The target is a bacterial Nudix hydrolase domain-containing protein. Its binding site consists mostly of two proline-containing loops, bordered by charged residues from nearby strands and a helix.

Target sequence: MKSTSFKNHISVDCVIFGYNEEENKLEVLLIEQKEPSQNSSHPYVPQFALPGDLVNEEESLDDAAVRVLKELTHVEGLHLRQFFSFGDPMRVKQEKDIEWLKFYRSDPDARVITVSYYTLVRKEMINPEPGSFAKNVVWRNIKRVPPLAFDHNQIVKKATEDIKDRIYQNHIAHQLLPKKFTLRQLQNLYEVVLNTEFDKRNFVKRIKKDEELIPLAEKQKGVMHKPAQLYSFKMKKKK

Starting minibinder, 68 residues: MKAEEQLKALLDRVENEKLTPEELIAINYAALDILEKGYAGDATDEEYAKGIKLVEQIQMAIFRKLKQ

Backbone model:
């Protein structure tokens, strides 16, 4: 005998963190949803959202995340980490969200469970452009995320907490710094991610417990001040 | 005028004035612009959270008016 239940749809949502080193900000990539009406005067309140959409019947979750990101933002070539799922029965059932779903989904009343992904990139390494139902793409400081469609504010919050928990494990800093960097650059990154300020001496002591830094013979170039010592991360193992 | 006061004024307009759909949509963009620019700099996280709630209220009020 087969189990019987209401049909559940599955979606993916992507939290793309961009480190803006020049402004010393961690940002998240958002789309602005297109209006649902074909009439130019349709009354719709535009919403920001994470890049996300339904999983197709014949694709894996990982393949869906890659496809959705590419379709909505033209971003590709990133390694997406699955980090959490969100299944509140009402997560897509607010009245403001239902009008968009009625236009874009064949079953706007379906319960939607989402499997969420994130990745981190230096902001200058990608050039997002809107596609599909994205009217626009924008970067927003993670400290100043606007109201988002559905439960996407919660998804961003959860992803941000996960990267804070993981920053001392070397994977985050390796993704967001150039291959050769100064201790100031490293401290700036940690301060942005952890949303705090460190005493320089205490920070250096702390970070050396968790990471092996290799001082390089070359020093910082093209600067107006005394050139700083450059470092790299030690290669611990290959995959 | 402070960003919070500007947002409260926009909410009051949506709730109490007869506005065209175009004017309501313009208010939505104005509210988002205030949220982005008016809380830059020294605003605390708590101050920004209040701004978020006001923008959400504005958007719901606009949505209700557009459905009428």
């Amino acid at each position: 005998m087969k189990s019987t239940s209401f049909k559940n749809h599955i979606s993916v949502d992507c939290v793309i963190f961009g480190y803006n080193e020049e402004e010393n900000k961690l940002e998240v990539l958002l789309i602005e949803q297109k209006e649902p009406s074909q009439n130019s005067s349709h009354p719709y309140v535009p919403q920001f959202a994470l890049p996300g959409d339904l999983v197709n019947e014949e694709e894996s979750l990982d393949d869906a995340a890659v496809r959705v990101l590419k379709e909505l933002t033209h971003v590709e070539g990133l390694h997406l980490r699955q980090f959490f799922s969100f299944g509140d029965p009402m997560r897509v059932k607010q009245e403001k969200d239902i009008e968009w779903l009625k236009f874009y989904r064949s079953d706007p009343d379906a319960r939607v469970i989402t499997v969420s992904y994130y990745t981190l990139v230096r902001k200058e390494m990608i050039n997002p452009e809107p596609g599909s139902f994205a009217k626009n793409v924008v970067w927003r400081n993670i400290k100043r995320v606007p109201p988002l469609a559905f439960d996407h504010n919660q998804i961003v919050k959860k992803a941000t907490e996960d990267i804070k928990d993981r920053i001392y494990q070397n994977h985050i800093a390796h993704q967001l710094l150039p291959k050769k960097f100064t201790l100031r650059q490293l401290q700036n990154l940690y301060e942005v991610v952890l949303n705090t300020e460190f005493d320089k001496r205490n920070f250096v002591k702390r970070i050396k417990k968790d990471e092996e830094l290799i001082p390089l013979a070359e020093k910082q170039k093209g600067v107006m001040h005394k050139p700083a010592q450059l470092y790299s991360f030690k290669m611990k193992k290959k995959k | 005028m402070k960003a919070e006061e500007q947002l409260k004024a926009l909410l009051d307009r949506v709730e109490n004035e007869k506005l065209t759909p175009e004017e309501l949509i313009a208010i939505n963009y104005a509210a988002l612009d205030i949220l982005e620019k008016g809380y830059a700099g020294d605003a605390t996280d708590e101050e920004y959270a209040k701004g978020i709630k006001l923008v959400e209220q504005i958007q719901m009020a606009i949505f209700r008016k557009l459905k009428q």

The binder's second and third helices face the target loops at Pro43 to Phe48 and Lys143 to Pro147. Every structure and outcome here is computed, and none rests on a binding measurement. Each candidate is made from the best design so far, called the reference, and compared with it.

## Candidate 1: position 66

Binder leucine 66, which rests on target Pro43 from the end of the third helix, is mutated to proline. The binder is predicted to be neither tighter nor looser, so the reference stands. Pro66 has no stable partner, but binder Lys67 now meets target His42, which may offset the loss.

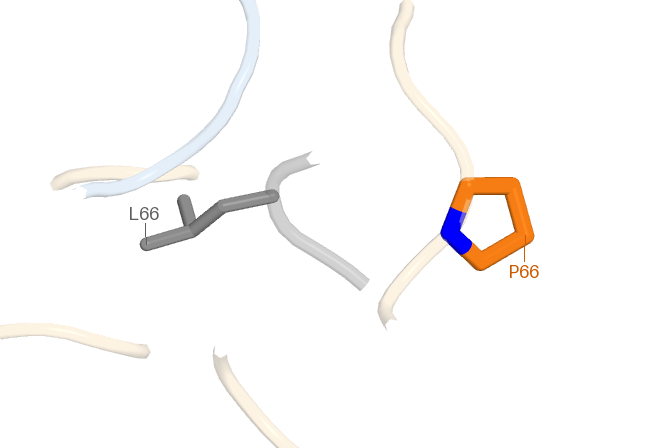
Leucine 66 to proline, with the old binder overlaid on the new pose, the old side chain gray and the new orange; target residues, blue in close-ups, are too distant to appear. Dashes in these pictures mark polar contacts in a single prediction; some don't hold up in repeat predictions, and the text doesn't count them.

## Candidate 2: position 56

Glutamate 56 to aspartate shortens a third-helix side chain that lies against target Pro147. With this mutation, predicted affinity is lower, and glutamate stays. Asp56 only grazes target Lys96 and is probably too short to cover the proline.

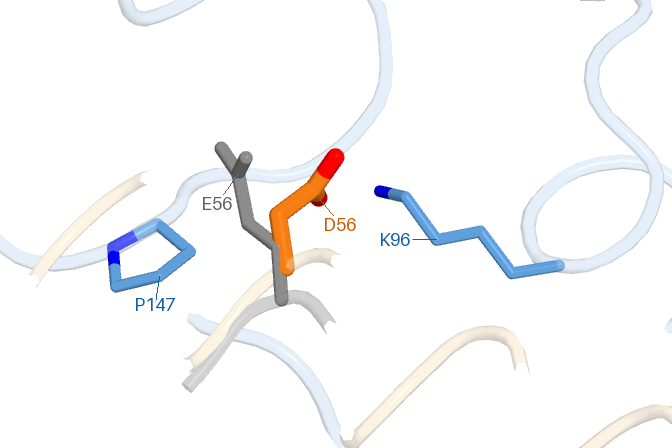
Glutamate 56 to aspartate, with target Lys96 and Pro147.

## Candidate 3: position 60

Methionine 60 to glutamine replaces a third-helix residue that leans on target Lys96. In modelled binding the candidate is on par with the reference, which is retained. Gln60 makes no lasting contact, suggesting that the methionine contributes little.

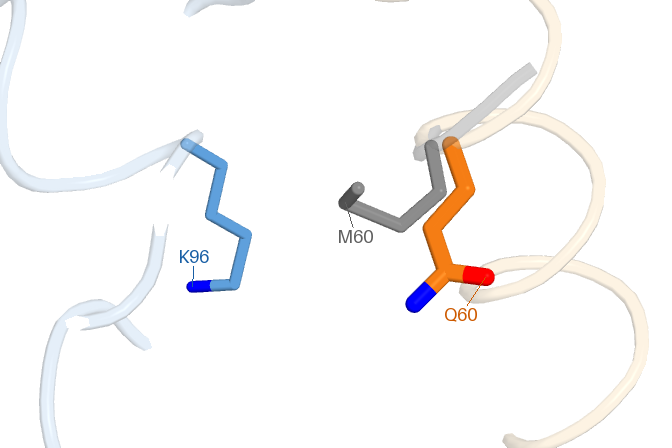
Methionine 60 to glutamine, with target Lys96.

## Candidate 4: position 60

Methionine 60 to asparagine puts a shorter amide in place of the same contact with target Lys96. The binder is expected to hold about as tightly, and methionine remains. Asn60 just brushes the lysine, again pointing to a tolerant position.

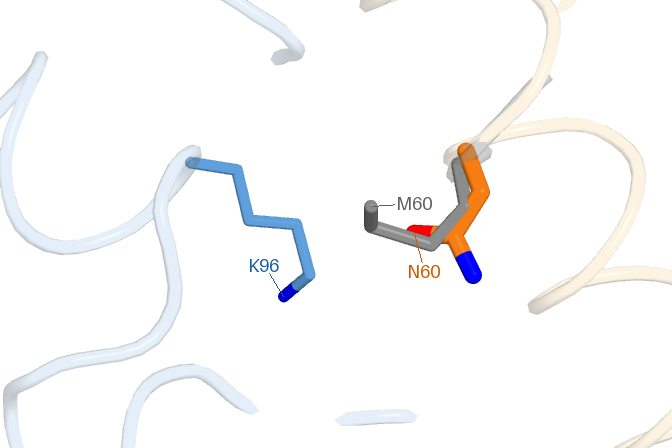
Methionine 60 to asparagine, with target Lys96.

## Candidate 5: position 29

Tyrosine 29 to leucine alters a second-helix residue that hydrogen-bonds to target Glu32 and Lys135 and sits against target Pro46. Computed affinity falls, and the mutation is dropped. Leu29 holds none of these contacts, probably because it lacks both the ring's reach and the hydroxyl.

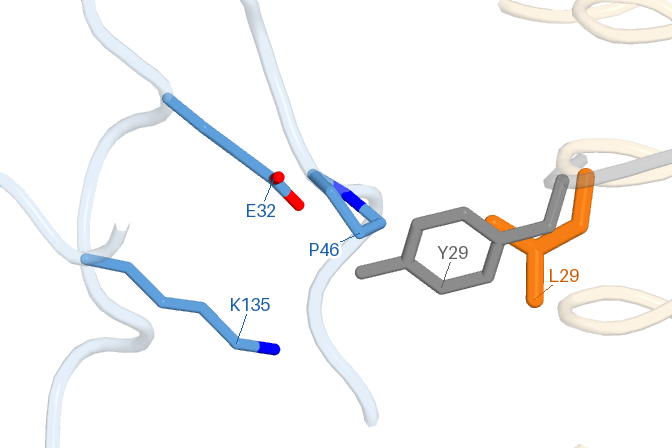
Tyrosine 29 to leucine, with target Glu32, Pro46 and Lys135.

## Candidate 6: position 35

Leucine 35 to histidine changes the second-helix residue covering target Pro146 and Pro147. Predicted binding is inferior to the reference, so leucine stays. His35 only skims target Arg144, Val145 and Pro146. Binder Tyr39 also loses its backbone hydrogen bond to Arg144, and binder Tyr48 its packing against Val145. A flat, polar ring seems a poor match for this nonpolar patch.

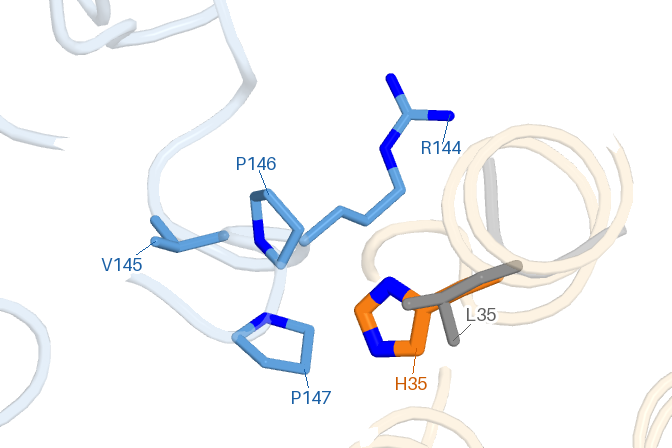
Leucine 35 to histidine, with target Arg144, Val145, Pro146 and Pro147.

## Candidate 7: position 39

Tyrosine 39 to phenylalanine removes the hydroxyl from a binder loop residue whose backbone hydrogen-bonds to target Arg144. The modelled binder is no tighter or looser, and the reference is unchanged. Phe39 touches the arginine only lightly, so neither the hydroxyl nor that bond appears essential.

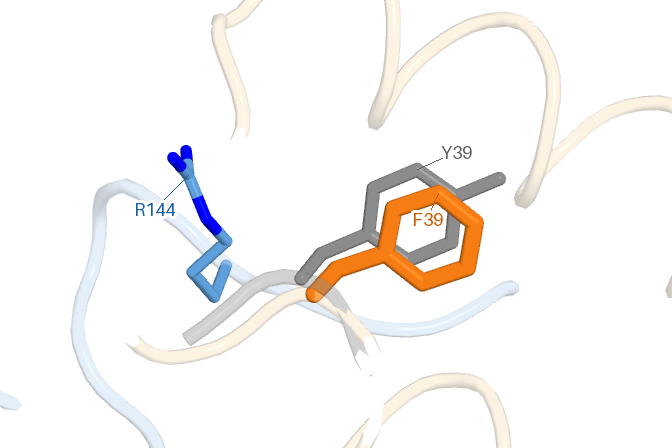
Tyrosine 39 to phenylalanine, with target Arg144.

## Candidate 8: position 35

Leucine 35 to lysine places a charge where the binder meets target Pro146 and Pro147. Once lysine is in the sequence, expected affinity is lower, and it is not kept. Lys35 finds no stable contact, and the binder adopts a different pose. The likely cause is that the prolines offer nothing to compensate a buried charge.

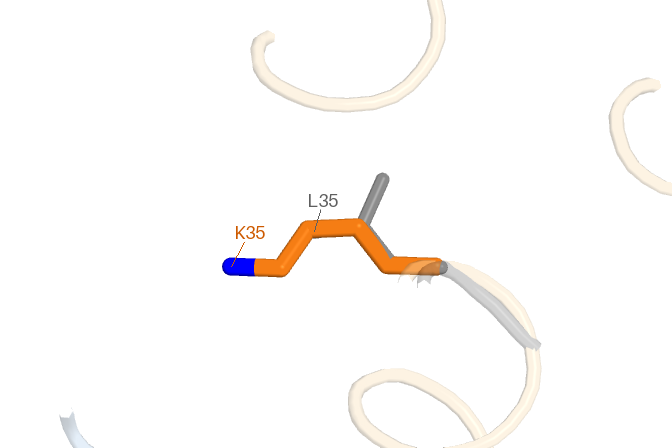
Leucine 35 to lysine, with the old binder overlaid on the new pose and no target residue near enough to draw.

## Candidate 9: position 29

Tyrosine 29 to lysine exchanges the ring that engages target Glu32, Lys135 and Pro46 for a flexible, positive chain. The candidate trails the reference in computed binding and is set aside. Although lysine could in principle pair with Glu32, it settles on no partner, and binder Gln59 comes away from target Val45. Charge apparently cannot substitute for the ring and hydroxyl.

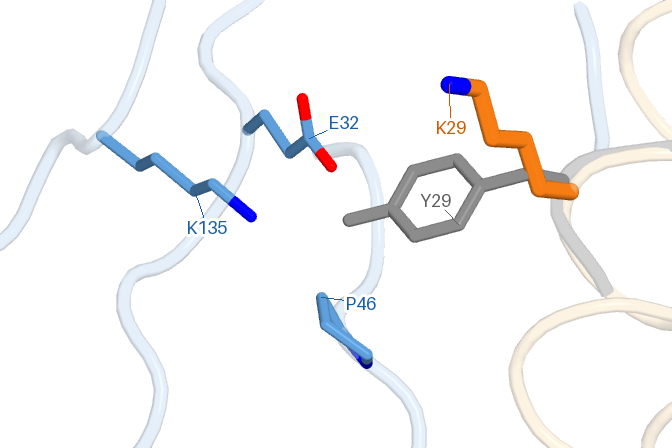
Tyrosine 29 to lysine, with target Glu32, Pro46 and Lys135.

## Candidate 10: position 48

Tyrosine 48 to phenylalanine changes a third-helix residue that lies against target Arg144 and Val145 and hydrogen-bonds to their backbone. The mutation is predicted to make a tighter binder, which becomes the reference. Binder Phe48 keeps the packing without the hydrogen bonds. Those bonds may not have repaid the cost of stripping water from the hydroxyl, though the contacts alone do not explain the gain.

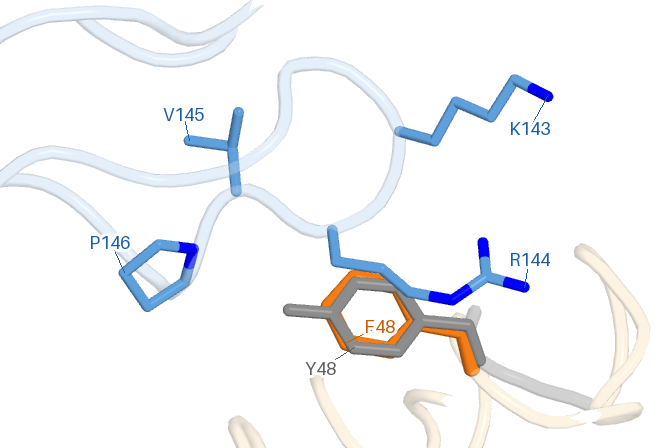
Tyrosine 48 to phenylalanine, with target Lys143, Arg144, Val145 and Pro146.

## Candidate 11: position 29

Tyrosine 29 to asparagine puts a small amide in place of the side chain bridging target Glu32, Lys135 and Pro46. Predicted affinity is far lower, and tyrosine is retained. The binder can no longer be placed reliably on the target, so no new contacts can be read. Asparagine is plausibly too short to span these partners.

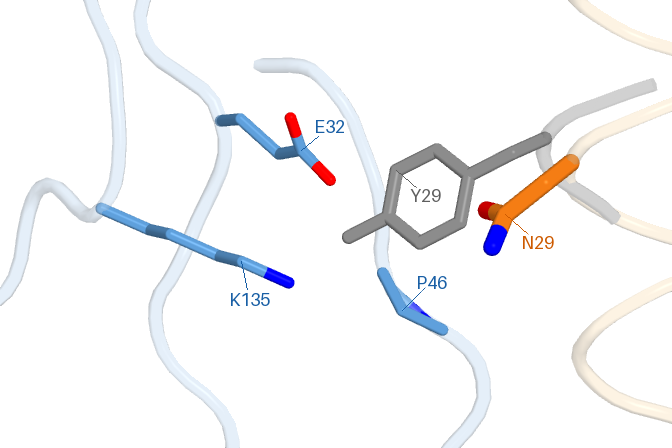
Tyrosine 29 to asparagine, with target Glu32, Pro46 and Lys135.

## Candidate 12: position 35

Leucine 35 to phenylalanine enlarges a side chain that, in the current reference, rests on target Pro146. Modelled binding is inferior, and leucine again stays. Phe35 reaches target Val145 as well as Pro146, but binder Phe48 loses Val145. Target Arg144 also loses its hydrogen bond with the backbone of binder Ala43 and its salt bridge with binder Asp45. The extra bulk probably pushes these neighbors out of position.

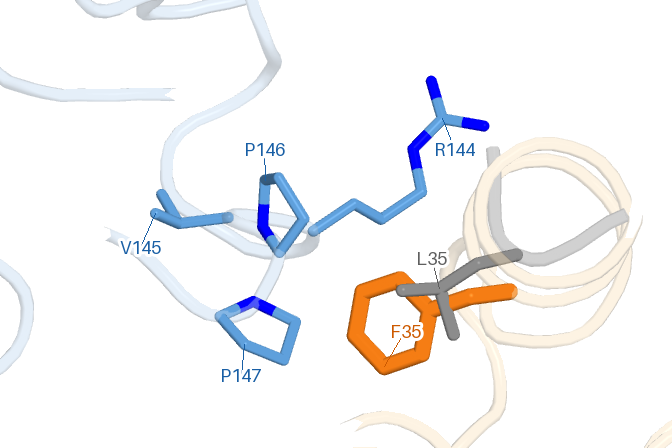
Leucine 35 to phenylalanine, with target Arg144, Val145, Pro146 and Pro147.

## Candidate 13: position 63

Phenylalanine 63 to lysine replaces a third-helix ring nestled against target Pro43, Glu95 and Glu99. The binder is predicted to be far looser, so the reference stands. Lys63 pairs with neither glutamate; it touches target Val45 and hydrogen-bonds to target Gln47 and the backbone of target Lys96.

Binder Pro21, Ile25 and Met60 pick up target Pro43, Val45 and Glu95 respectively, while binder Ile25, Asn28 and Tyr29 all lose contacts with target Pro46. The ring probably helps seat the whole binder, and the new contacts do not seem to make up for it.

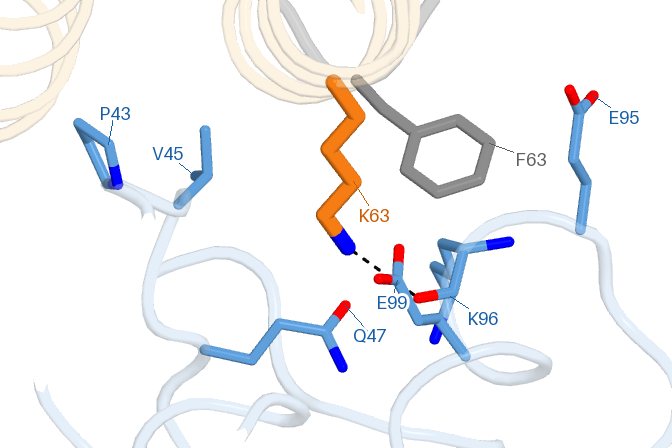
Phenylalanine 63 to lysine, with target Pro43, Val45, Gln47, Glu95, Lys96 and Glu99.

## Candidate 14: position 62

Isoleucine 62 to threonine makes a third-helix contact with target Val45 smaller and more polar. With threonine in place, computed affinity is higher, and this candidate becomes the reference. Thr62 still meets Val45. Binder Asn28 gives up Val45 and a hydrogen bond to the backbone of target Pro46, and it now packs against that proline, as does binder Leu32. The smaller side chain may let the second helix settle more snugly there.

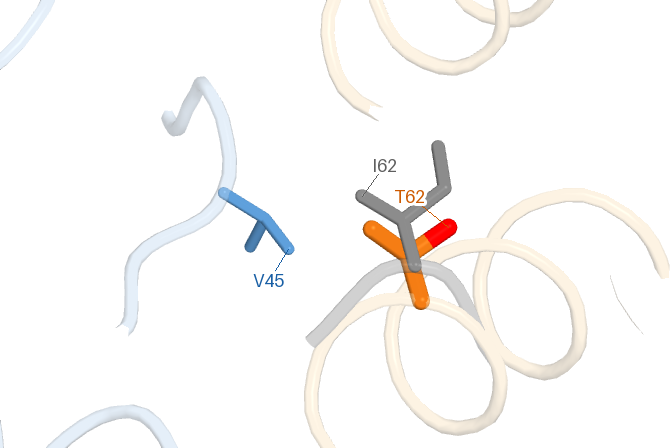
Isoleucine 62 to threonine, with target Val45.

## Candidate 15: position 52

Isoleucine 52 to phenylalanine enlarges a third-helix residue that contacts target Pro146 and Pro147 in the reference. Predicted binding is superior, and the mutation is carried forward. Phe52 keeps both prolines and extends to target Asn153. Aromatic rings pack well against proline, and the broader contact likely accounts for the gain.

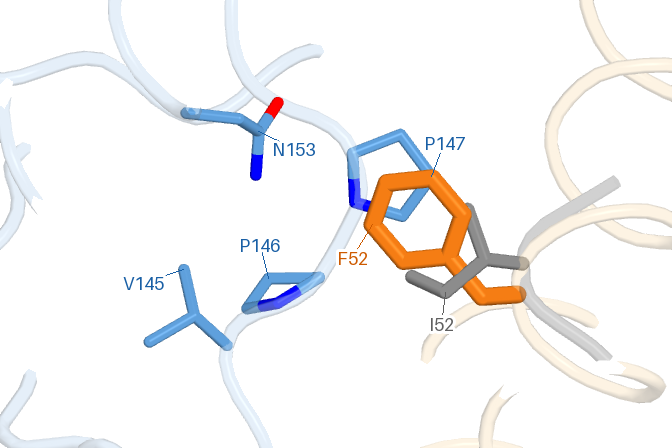
Isoleucine 52 to phenylalanine, with target Val145, Pro146, Pro147 and Asn153.

## Candidate 16: position 36

Glutamate 36 to glutamine neutralizes a second-helix residue that lies along target Arg140 and forms a salt bridge with it. The binder is expected to be neither tighter nor looser, so glutamate stays. Gln36 keeps the packing without the salt bridge, suggesting that the charge adds little.

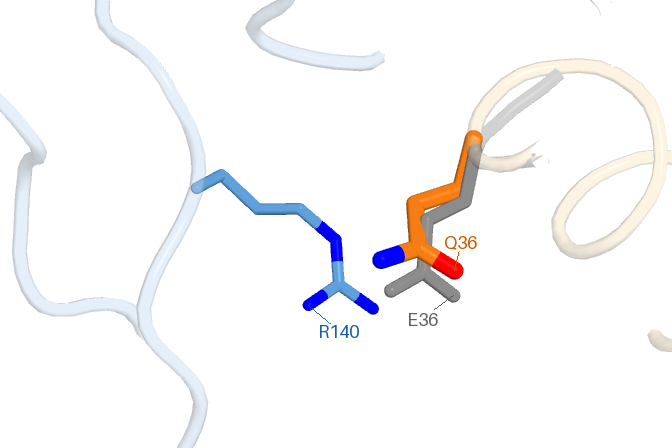
Glutamate 36 to glutamine, with target Arg140.

## The final design and what the target favors

The best design is candidate 15, which combines tyrosine 48 to phenylalanine, isoleucine 62 to threonine and isoleucine 52 to phenylalanine. Its predicted binding is far better than that of the starting design, and its interface is modelled with confidence.

Final sequence: MKAEEQLKALLDRVENEKLTPEELIAINYAALDILEKGYAGDATDEEFAKGFKLVEQIQMATFRKLKQ

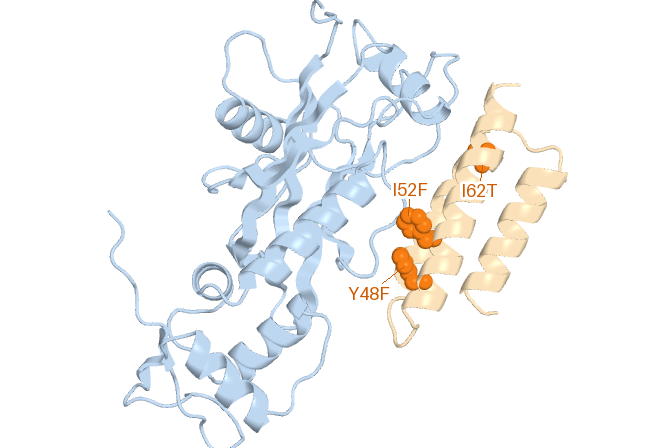
The final complex, with the target pale blue, the binder pale orange and the side chains that differ from the start as orange spheres.

The predictions favor well-fitted nonpolar side chains along the target loop from Arg144 to Pro147: phenylalanine at binder positions 48 and 52, and leucine at 35. Around the target loop from Pro43 to Pro46, they favor binder Phe63, threonine over isoleucine at 62, and Tyr29, whose ring meets Pro46 while it hydrogen-bonds to target Glu32 and Lys135.

Binder positions 36, 39, 60 and 66 tolerate the substitutions tried. The predictions argue against replacing binder Tyr29 with leucine, lysine or asparagine, putting a polar, charged or bulkier residue at 35, shortening Glu56, or trading the ring at 63 for lysine, even with target glutamates close by.